# Nonpolar Packing Amid Charge: A Minibinder for VanB

A surface that mixes charged and nonpolar groups sets a binder two competing tasks. It must exclude water from the nonpolar parts while leaving each charge either solvated or paired. The site on vanillate O-demethylase oxidoreductase VanB, from Methylobacillus sp. MM3, posed this problem, with methionines and tyrosines lying among arginines and carboxylates.

Target sequence: MTSETDQIERSIVINAPRDRVWQAISDAEEFGTWFGANLKGLTFAPGQRTRGIIDTAMCGHDDCYFDVVIERIEPQNLLSFRWHPYAIDPAANYTQEQPTLVTFTLKDAPGNGTLLTVVESGFDNIPPARRLEAFRMNDRGWAYQLDNIANHVRA

The starting design was a helical minibinder of 89 residues: SSAARLLRSMIRELRRFRRRLNSPDEDNEEELDELVDYGFEAMDDFEEEAAAAADGSREDRALVNALFGAFFRMLARLLRLRERRRRRQ

Predicted starting complex, target first:
């Protein structure tokens, strides 16, 4: 049984063609640009770990990493990866936790636009002590990041 | 806009409390918990305000997005501090 806080779902209509929105999320360097991580020189591939340092302006003095395992890539339709949500404590070992799954999907929208949806699921497997805060931070974080993607695509 | 003014106010409050929280020997766990609660409440207020005022100019939307990013980063730092202090106990 899954709880009401097991899954985040956020979406945005971007006034841009699907192939442009797809490029923004599927190209690792572009992904890093809107996300705020250095992914230069990397390529997303199914099953492959992708790791890049998050900008120090976002994390203060301690190093934080965007650190994912890519799960599925369906060109112009779907990108998914697994990670540890809200993994911000450098002294903690998150590798003992079950990761959540992040899934981006694209659909056509009116006016040659794109409906971009992000779903992150599996929060019920996060330890209870940090579960609700991880959910709340990532829920609002995805709303913000969808706006960042829209701004990035139009720039 | 009202969303941008709200975000500036929230950032100002978090900066003020952050300066106190950077004092090296102060035990301020209750104040940190209250500031975190303020941060989440402010995020909820912002989302409601943004939904109600969707007609902003392109420049205003860009400003609001930049301000929210700054606010979100400050809140993330506060949560990291709180987790670090709780782990020491």
């Amino acid at each position: 049984m899954t709880s009401e806080t097991d899954q985040i779902e956020r979406s945005i209509v971007i006034n841009a063609p699907r192939d442009r929105v797809w490029q923004a999320i599927s190209d690792a360097e572009e992904f890093g640009t809107w996300f705020g991580a250095n992914l230069k020189g990397l390529t997303f591939a199914p099953g492959q770990r992708t790791r890049g340092i998050i900008d120090t302006a976002m994390c203060g003095h301690d190093d934080c990493y965007f650190d994912v395992v890519i799960e599925r890539i369906e060109p112009q339709n779907l990108l998914s990866f697994r990670w540890h949500p809200y993994a911000i404590d450098p002294a903690a070992n998150y590798t003992q936790e079950q990761p959540t799954l992040v899934t981006f999907t694209l659909k056509d929208a009116p006016g040659n636009g794109t409906l971009l949806t992000v779903v992150e699921s599996g929060f019920d497997n996060i330890p209870p002590a940090r579960r609700l805060e991880a959910f709340r931070m990532n829920d609002r974080g995805w709303a913000y990041q969808l706006d960042n993607i829209a701004n990035h695509v139009r720039a | 806009s009202s969303a941008a003014r709200l975000l500036r106010s929230m950032i100002r409050e978090l900066r003020r409390f952050r300066r106190r929280l950077n004092s090296p020997d102060e035990d301020n766990e209750e104040e940190l918990d209250e500031l975190v609660d303020y941060g989440f409440e402010a995020m909820d207020d912002f989302e409601e305000e943004a939904a109600a005022a969707a007609d902003g100019s392109r420049e205003d939307r860009a400003l609001v997005n930049a301000l929210f990013g700054a606010f979100f980063r400050m809140l993330a730092r506060l949560l990291r501090l709180r987790e670090r202090r709780r782990r020491r106990q």

Nothing was tested at the bench, so all structures and effects on binding are model predictions. Each step placed mutations in the parent sequence, the best binder design up to that point, and was judged against it.

## 1. N65I/L79Y

With N65I/L79Y, predicted binding suffered severely. The binder's Asn65 had rested on the target's Tyr144 and hydrogen-bonded to Asn148, while its Leu79 had packed against the target's Tyr86 and Met137. The variant could not be placed with confidence. Isoleucine cannot make that side-chain hydrogen bond and tyrosine needs more room than leucine, so either could have been responsible.

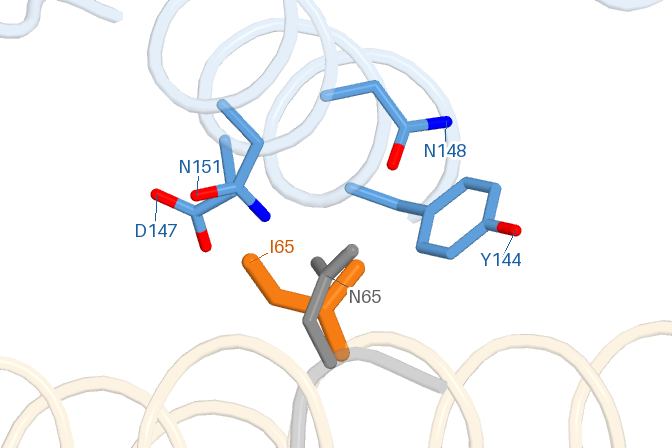
N65I beside the target's Tyr144, Asp147, Asn148 and Asn151, with the old side chain gray, the new one orange and target residues blue. These views use one predicted model apiece and draw its polar contacts as dashes; a bond that most other predictions lack is treated as absent in the text.

## 2. F40V

F40V appeared in the calculations to compromise binding greatly. The binder's Phe40 had lain against the target's Arg136 and Met137, and no reliable pose emerged with valine. An aromatic face suits both arginine and methionine, and the short valine probably could not reach across them.

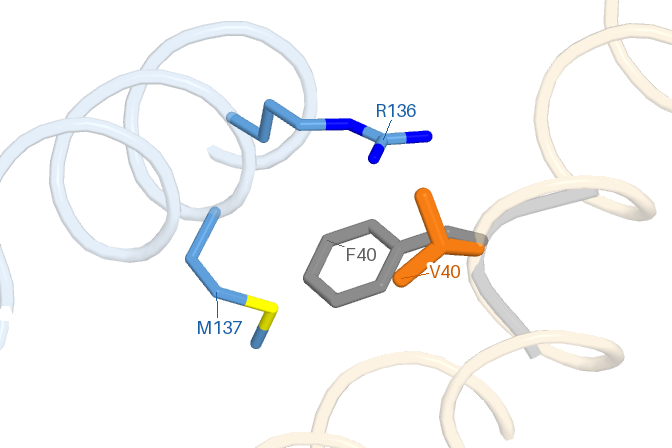
F40V, laid onto the earlier design's pose, with the target's Arg136 and Met137.

## 3. D44Y/F72I

Variant D44Y/F72I behaved in the model as a compromised binder. The binder's Asp44 had formed salt bridges with the target's Arg136 and Arg140, and its Phe72 had covered Met137, Arg140 and Gly141. The new binding geometry was uncertain. Loss of the charge pairs or a poor fit of the β-branched isoleucine might explain the decline.

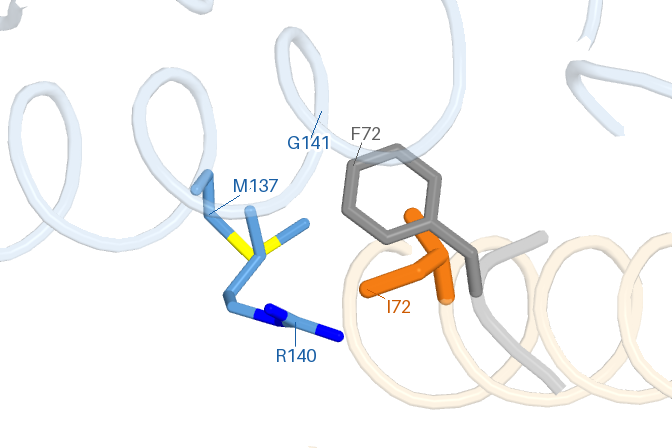
F72I with the target's Met137, Arg140 and Gly141.

## 4. F68W/F72E

The F68W/F72E variant was predicted to associate far less readily than the parent sequence. The binder's Phe68 had packed on the target's Tyr144, next to the patch covered by Phe72, but the variant found no dependable pose. Tryptophan may have crowded the site, or glutamate may have been costly to desolvate, even near the target's Arg140.

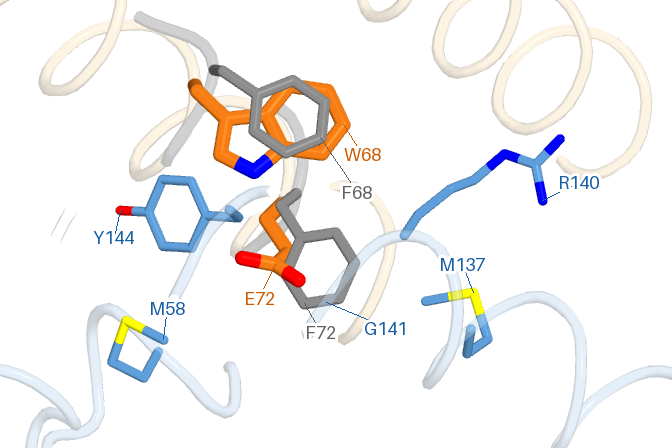
F68W/F72E with the target's Met58, Met137, Arg140, Gly141 and Tyr144.

## 5. E47Q/G69V

When E47Q/G69V was assessed, the modelled binder underperformed the parent sequence. The binder's Glu47 had bridged the target's Arg10 and Arg140, whereas its Gly69 only grazed Tyr144. The variant's contacts were unresolved. Glutamine gave up a charge and valine added bulk where there had been no side chain, and their costs could not be separated.

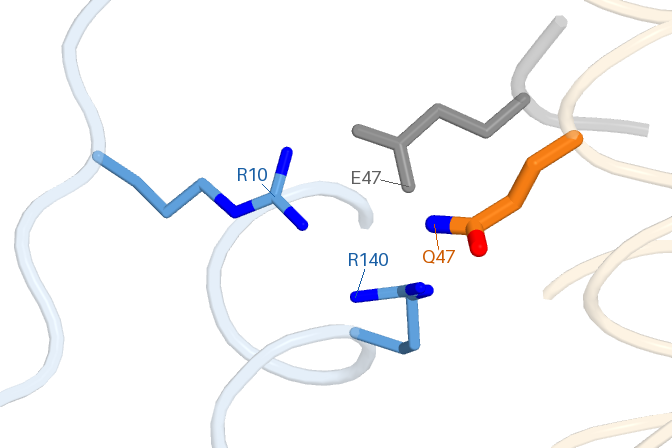
E47Q, laid onto the earlier design's pose, with the target's Arg10 and Arg140.

## 6. G69I

Of the parent sequence and the G69I variant, the better predicted binder was the parent. Exchanging the binder's glycine for isoleucine left no trustworthy pose. Although Gly69 made little contact with the target's Tyr144, it may have allowed the helix to approach closely, an inference that also fitted the valine of step 5.

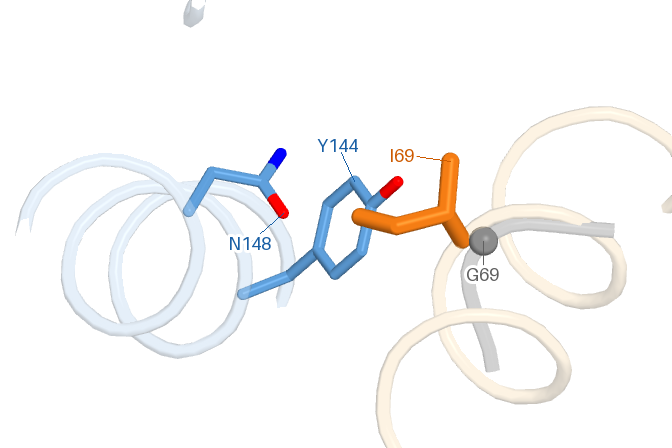
G69I, laid onto the earlier design's pose, with the target's Tyr144 and Asn148.

## 7. F40Y

With F40Y, computed binding suffered, though less than with valine. The binder kept an aromatic ring at the position facing the target's Arg136 and Met137, yet its placement became doubtful. The added hydroxyl may have lacked room or a hydrogen-bonding partner. Together, the two substitutions suggested a close match to phenylalanine itself.

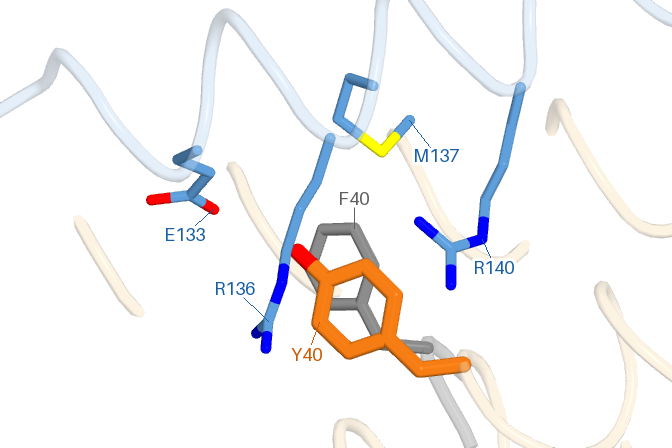
F40Y with the target's Glu133, Arg136, Met137 and Arg140.

## 8. F68V/R82Q

The calculations indicated that F68V/R82Q compromised binding. The mutations removed the binder's ring from the target's Tyr144 and the charge with which its Arg82 had paired with Glu133. No well-defined complex resulted. Valine may have been too short, or the salt bridge may have been the greater loss.

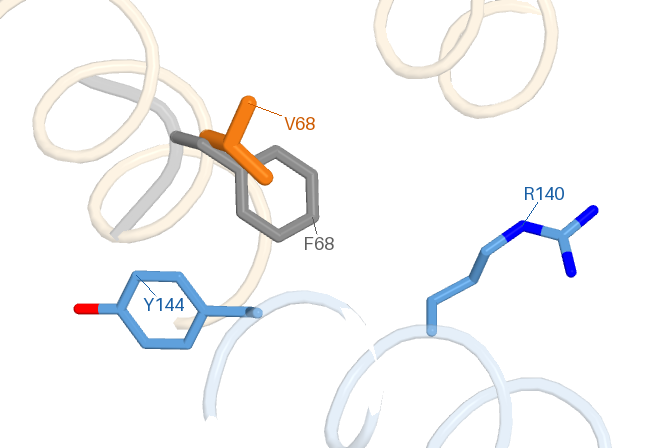
F68V, laid onto the earlier design's pose, with the target's Arg140 and Tyr144.

## 9. L79W/E83Q

Variant L79W/E83Q behaved as a weaker binder in the prediction. The binder's Glu83 had sat near the target's Asp89 and Glu133, so neutralizing it might have eased repulsion. Any such benefit was hidden in a variant with no secure pose. Tryptophan, like tyrosine earlier, may have been too large for the space beside the target's Tyr86 and Met137.

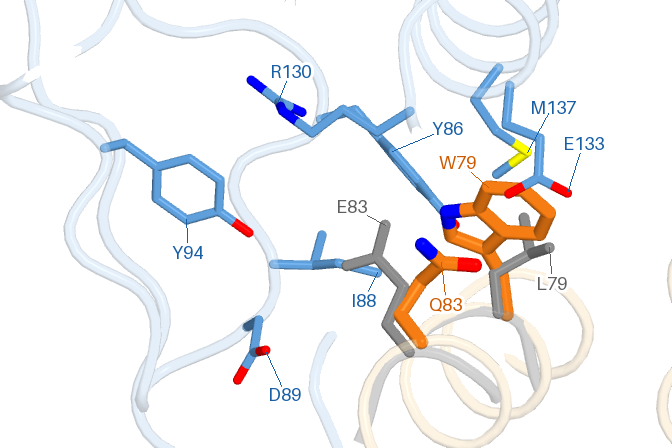
L79W/E83Q, laid onto the earlier design's pose, with target residues including Tyr86, Asp89, Glu133 and Met137.

## 10. F68I/F72L

The F68I/F72L variant was predicted to associate far more readily and became the parent sequence. The binder's Ile68 kept the contact with the target's Tyr144. Its Leu72 retained Arg140 but traded Met137 and Gly141 for Tyr144. Elsewhere, the binder's Arg80 stopped packing on the target's Cys59, and its Arg84 lost a salt bridge to Asp62.

Two medium-sized aliphatic groups may have fitted around the tyrosine better than two rigid rings. Neither mutation was tried alone, so the gain belonged to the pair.

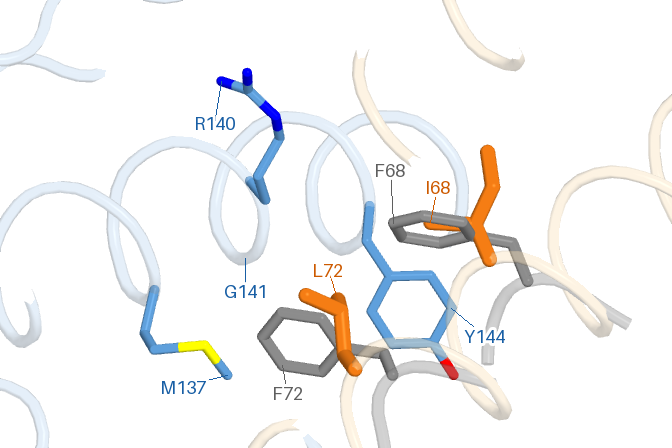
F68I/F72L with the target's Met137, Arg140, Gly141 and Tyr144.

## 11. V36H/L79E

On assessment, V36H/L79E fell far short of the new parent sequence in predicted binding. The binder's Val36 had only brushed the target's Glu133, while its Leu79 now packed on Tyr86, Glu133 and Met137. The variant had no convincing pose. A carboxylate among nonpolar groups and beside another carboxylate was a plausible liability, although histidine could have contributed.

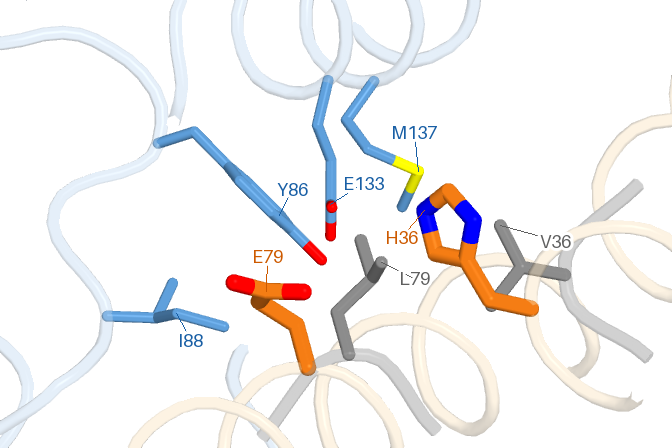
V36H/L79E with the target's Tyr86, Ile88, Glu133 and Met137.

## 12. M43Q/L75K

Between the parent sequence and M43Q/L75K, the model favored the parent by a wide margin. The binder's Met43 had packed along the target's Arg140, and its Leu75 against Met137. With both made polar, the arrangement became indeterminate. Glutamine and lysine are costlier to remove from water, and lysine also brought positive charge toward an arginine-rich helix, though neither effect was isolated.

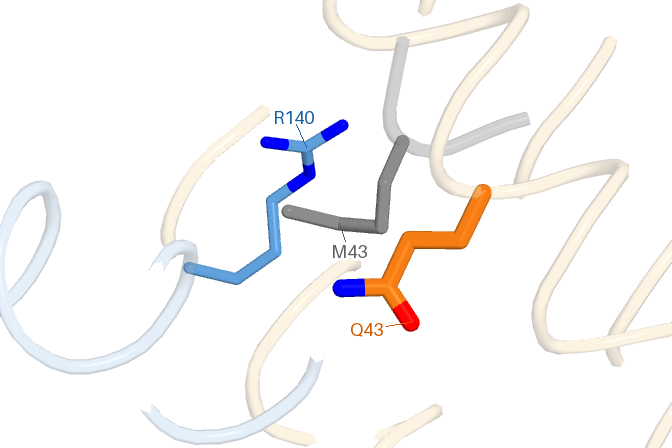
M43Q with the target's Arg140.

## 13. R77M/L79R

With R77M/L79R, modelled binding deteriorated sharply. The binder's Arg77 had made only glancing contact with the target's Gly60, whereas Leu79 lay within the interface. Arginine at 79 might have paired with the target's Glu133, but no credible pose supported this. Its length and charge were the likelier problem, although the methionine could not be excluded.

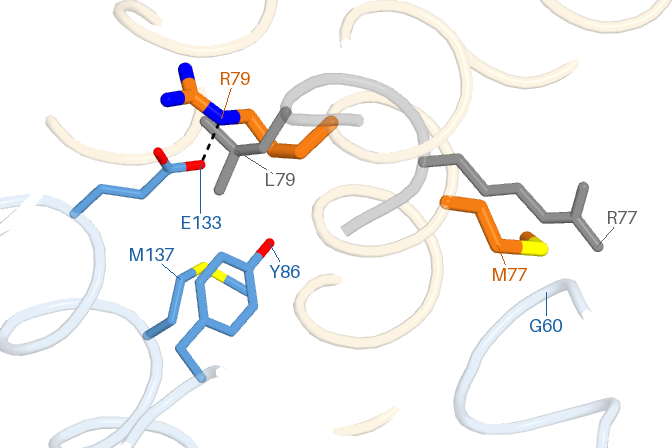
R77M/L79R with the target's Gly60, Tyr86, Glu133 and Met137.

## 14. V36I/A76I

V36I/A76I appeared in the model to boost binding, and both mutations were carried forward. The binder's Ala76 had touched the target's Tyr86, and Ile76 packed on Met137 instead. Its Ile36 made no persistent target contact, and its Glu83 no longer lay close to the target's Glu133. The new nonpolar contact with methionine offered the simplest explanation, but an indirect effect of Ile36 remained possible.

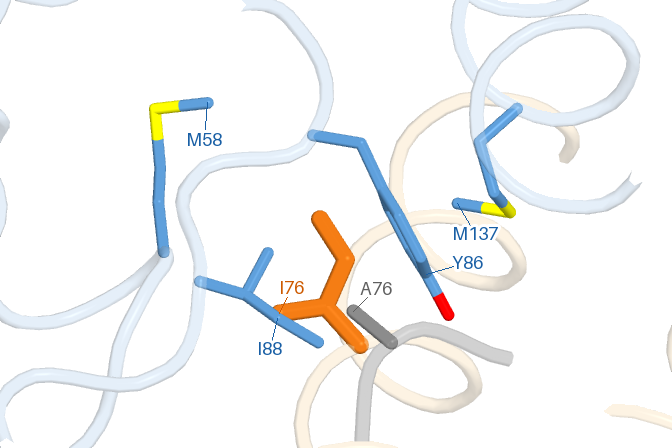
A76I with the target's Met58, Tyr86, Ile88 and Met137.

## 15. I76F

Variant I76F behaved, by prediction, much like the parent sequence and was not retained. The binder's Phe76 kept the target's Met137 and also reached Ile88, while its Glu83 and Arg87 gained packing on Ile88 and Asp89, respectively. The position evidently tolerated either hydrophobic shape, but the wider contact brought no clear advantage.

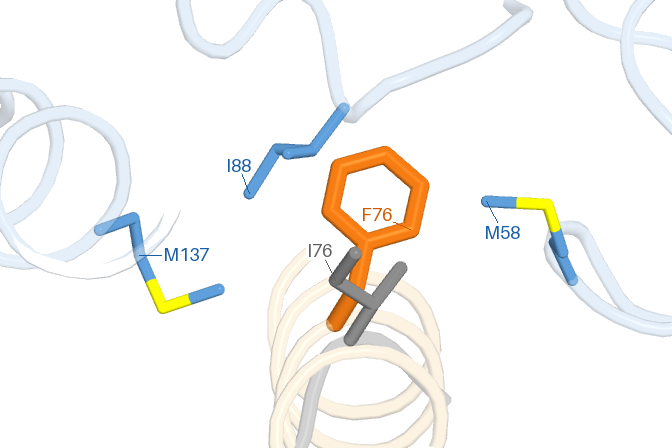
I76F with the target's Met58, Ile88 and Met137.

## 16. E47Q/E83R

The E47Q/E83R variant was computed to associate much less readily than the parent sequence. The binder's Arg83 turned a like-charge approach to the target's Asp89 into a salt bridge. Its Gln47, however, gave up the bridges to Arg10 and Arg140 for a hydrogen bond to the Arg140 backbone. Elsewhere, the binder's Asp44 lost its bridge to Arg136, its Arg87 left Ala91, and its Arg73 gained contact with Ala57.

The new ion pair apparently did not repay these losses. Both variants carrying E47Q had declined, which implicated the charge of Glu47 without isolating it.

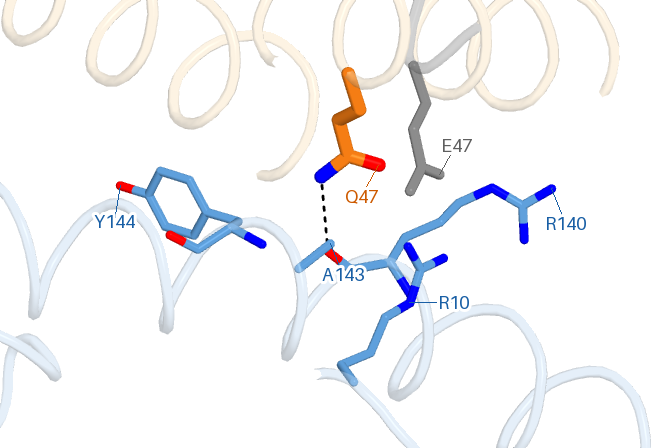
E47Q with the target's Arg10, Arg140, Ala143 and Tyr144.

## 17. A62T/R73W

Once assessed, A62T/R73W matched the parent sequence in expected binding, and the parent was kept. The binder's Thr62, like alanine, scarcely met the target's Asn151. Its Trp73 spread over the target's Met58, Cys59 and Gly60, where arginine had packed only on Met58. Covering more of this loop produced no evident net gain.

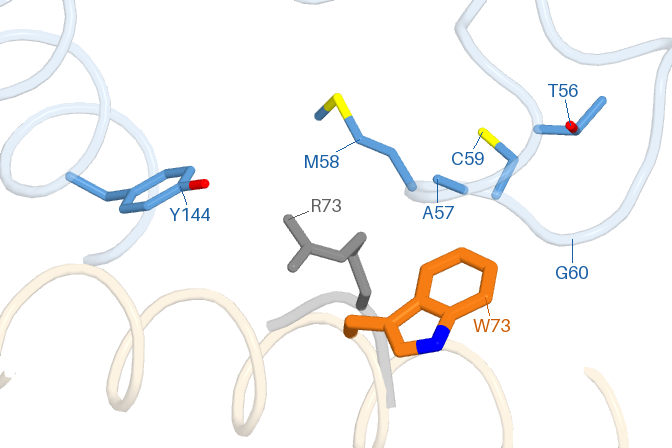
R73W with the target's Thr56, Ala57, Met58, Cys59, Gly60 and Tyr144.

## 18. L79A

Of the parent sequence and L79A, the better predicted binder was the variant, which was adopted. The binder's Leu79 had packed on the target's Tyr86 and Met137, whereas alanine only skimmed Tyr86 and Ile88. The binder's Asp37 gained a salt bridge to Arg136, and its Asp33 approached the like-charged Glu133. Its Arg61 moved away from the target's Arg154, and its Leu75 lost contact with Met137.

Removing bulk may have let the helices settle differently, perhaps making room for the neighboring Ile76. This reading agreed with the poor showing of every variant with a larger or charged residue at 79, although each of those had carried a second mutation.

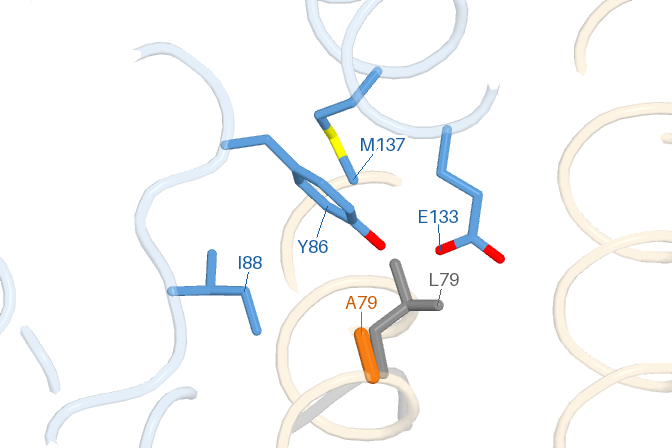
L79A with the target's Tyr86, Ile88, Glu133 and Met137.

## What the site favored

The best design overall carried V36I/F68I/F72L/A76I/L79A. It was predicted to bind far better than the starting design, with a confidently modelled interface.

Final sequence: SSAARLLRSMIRELRRFRRRLNSPDEDNEEELDELIDYGFEAMDDFEEEAAAAADGSREDRALVNALIGAFLRMLIRLARLRERRRRRQ

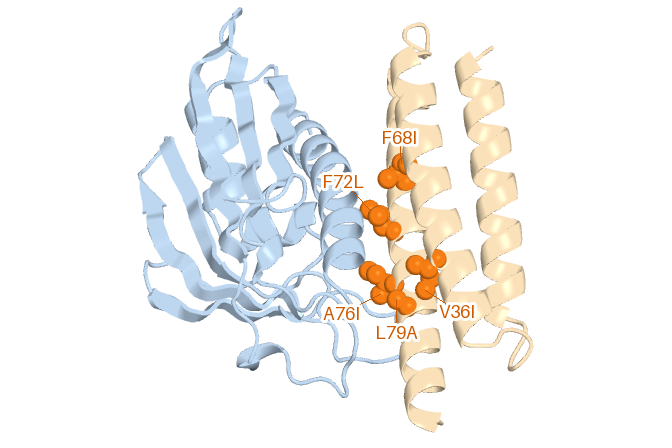
The final complex, with the target pale blue, the binder pale orange and the side chains that differ from the start as orange spheres.

The predictions favored a nonpolar center of carefully matched size. The binder's Phe40 covered the target's Arg136 and Met137, and Met43 lay on Arg140. Its Ile68 and Leu72 together packed on Tyr144, while isoleucine or phenylalanine at 76 met Met137 and Ile88. Small residues were preferred at binder positions 69 and 79.

Around this center, the favored design supplied complementary polar groups. The binder's Glu47 paired with the target's Arg10 and Arg140, Asp37 with Arg136, Arg82 with Glu133 and Arg87 with Asp89. Its Asn65 hydrogen-bonded to Asn148, and its Arg80 to the backbone of Cys59 and Ile88. None of these was tested by a single mutation.

The predictions argued most directly against valine or tyrosine at binder position 40 and bulk at 69 or 79. On the weaker evidence of paired mutations, they also disfavored neutralizing Glu47 and placing polar or charged groups at 43, 72, 75 or 79. Extra contact at 73 or 76 gave no clear benefit, suggesting that fit mattered more to this target than the area covered.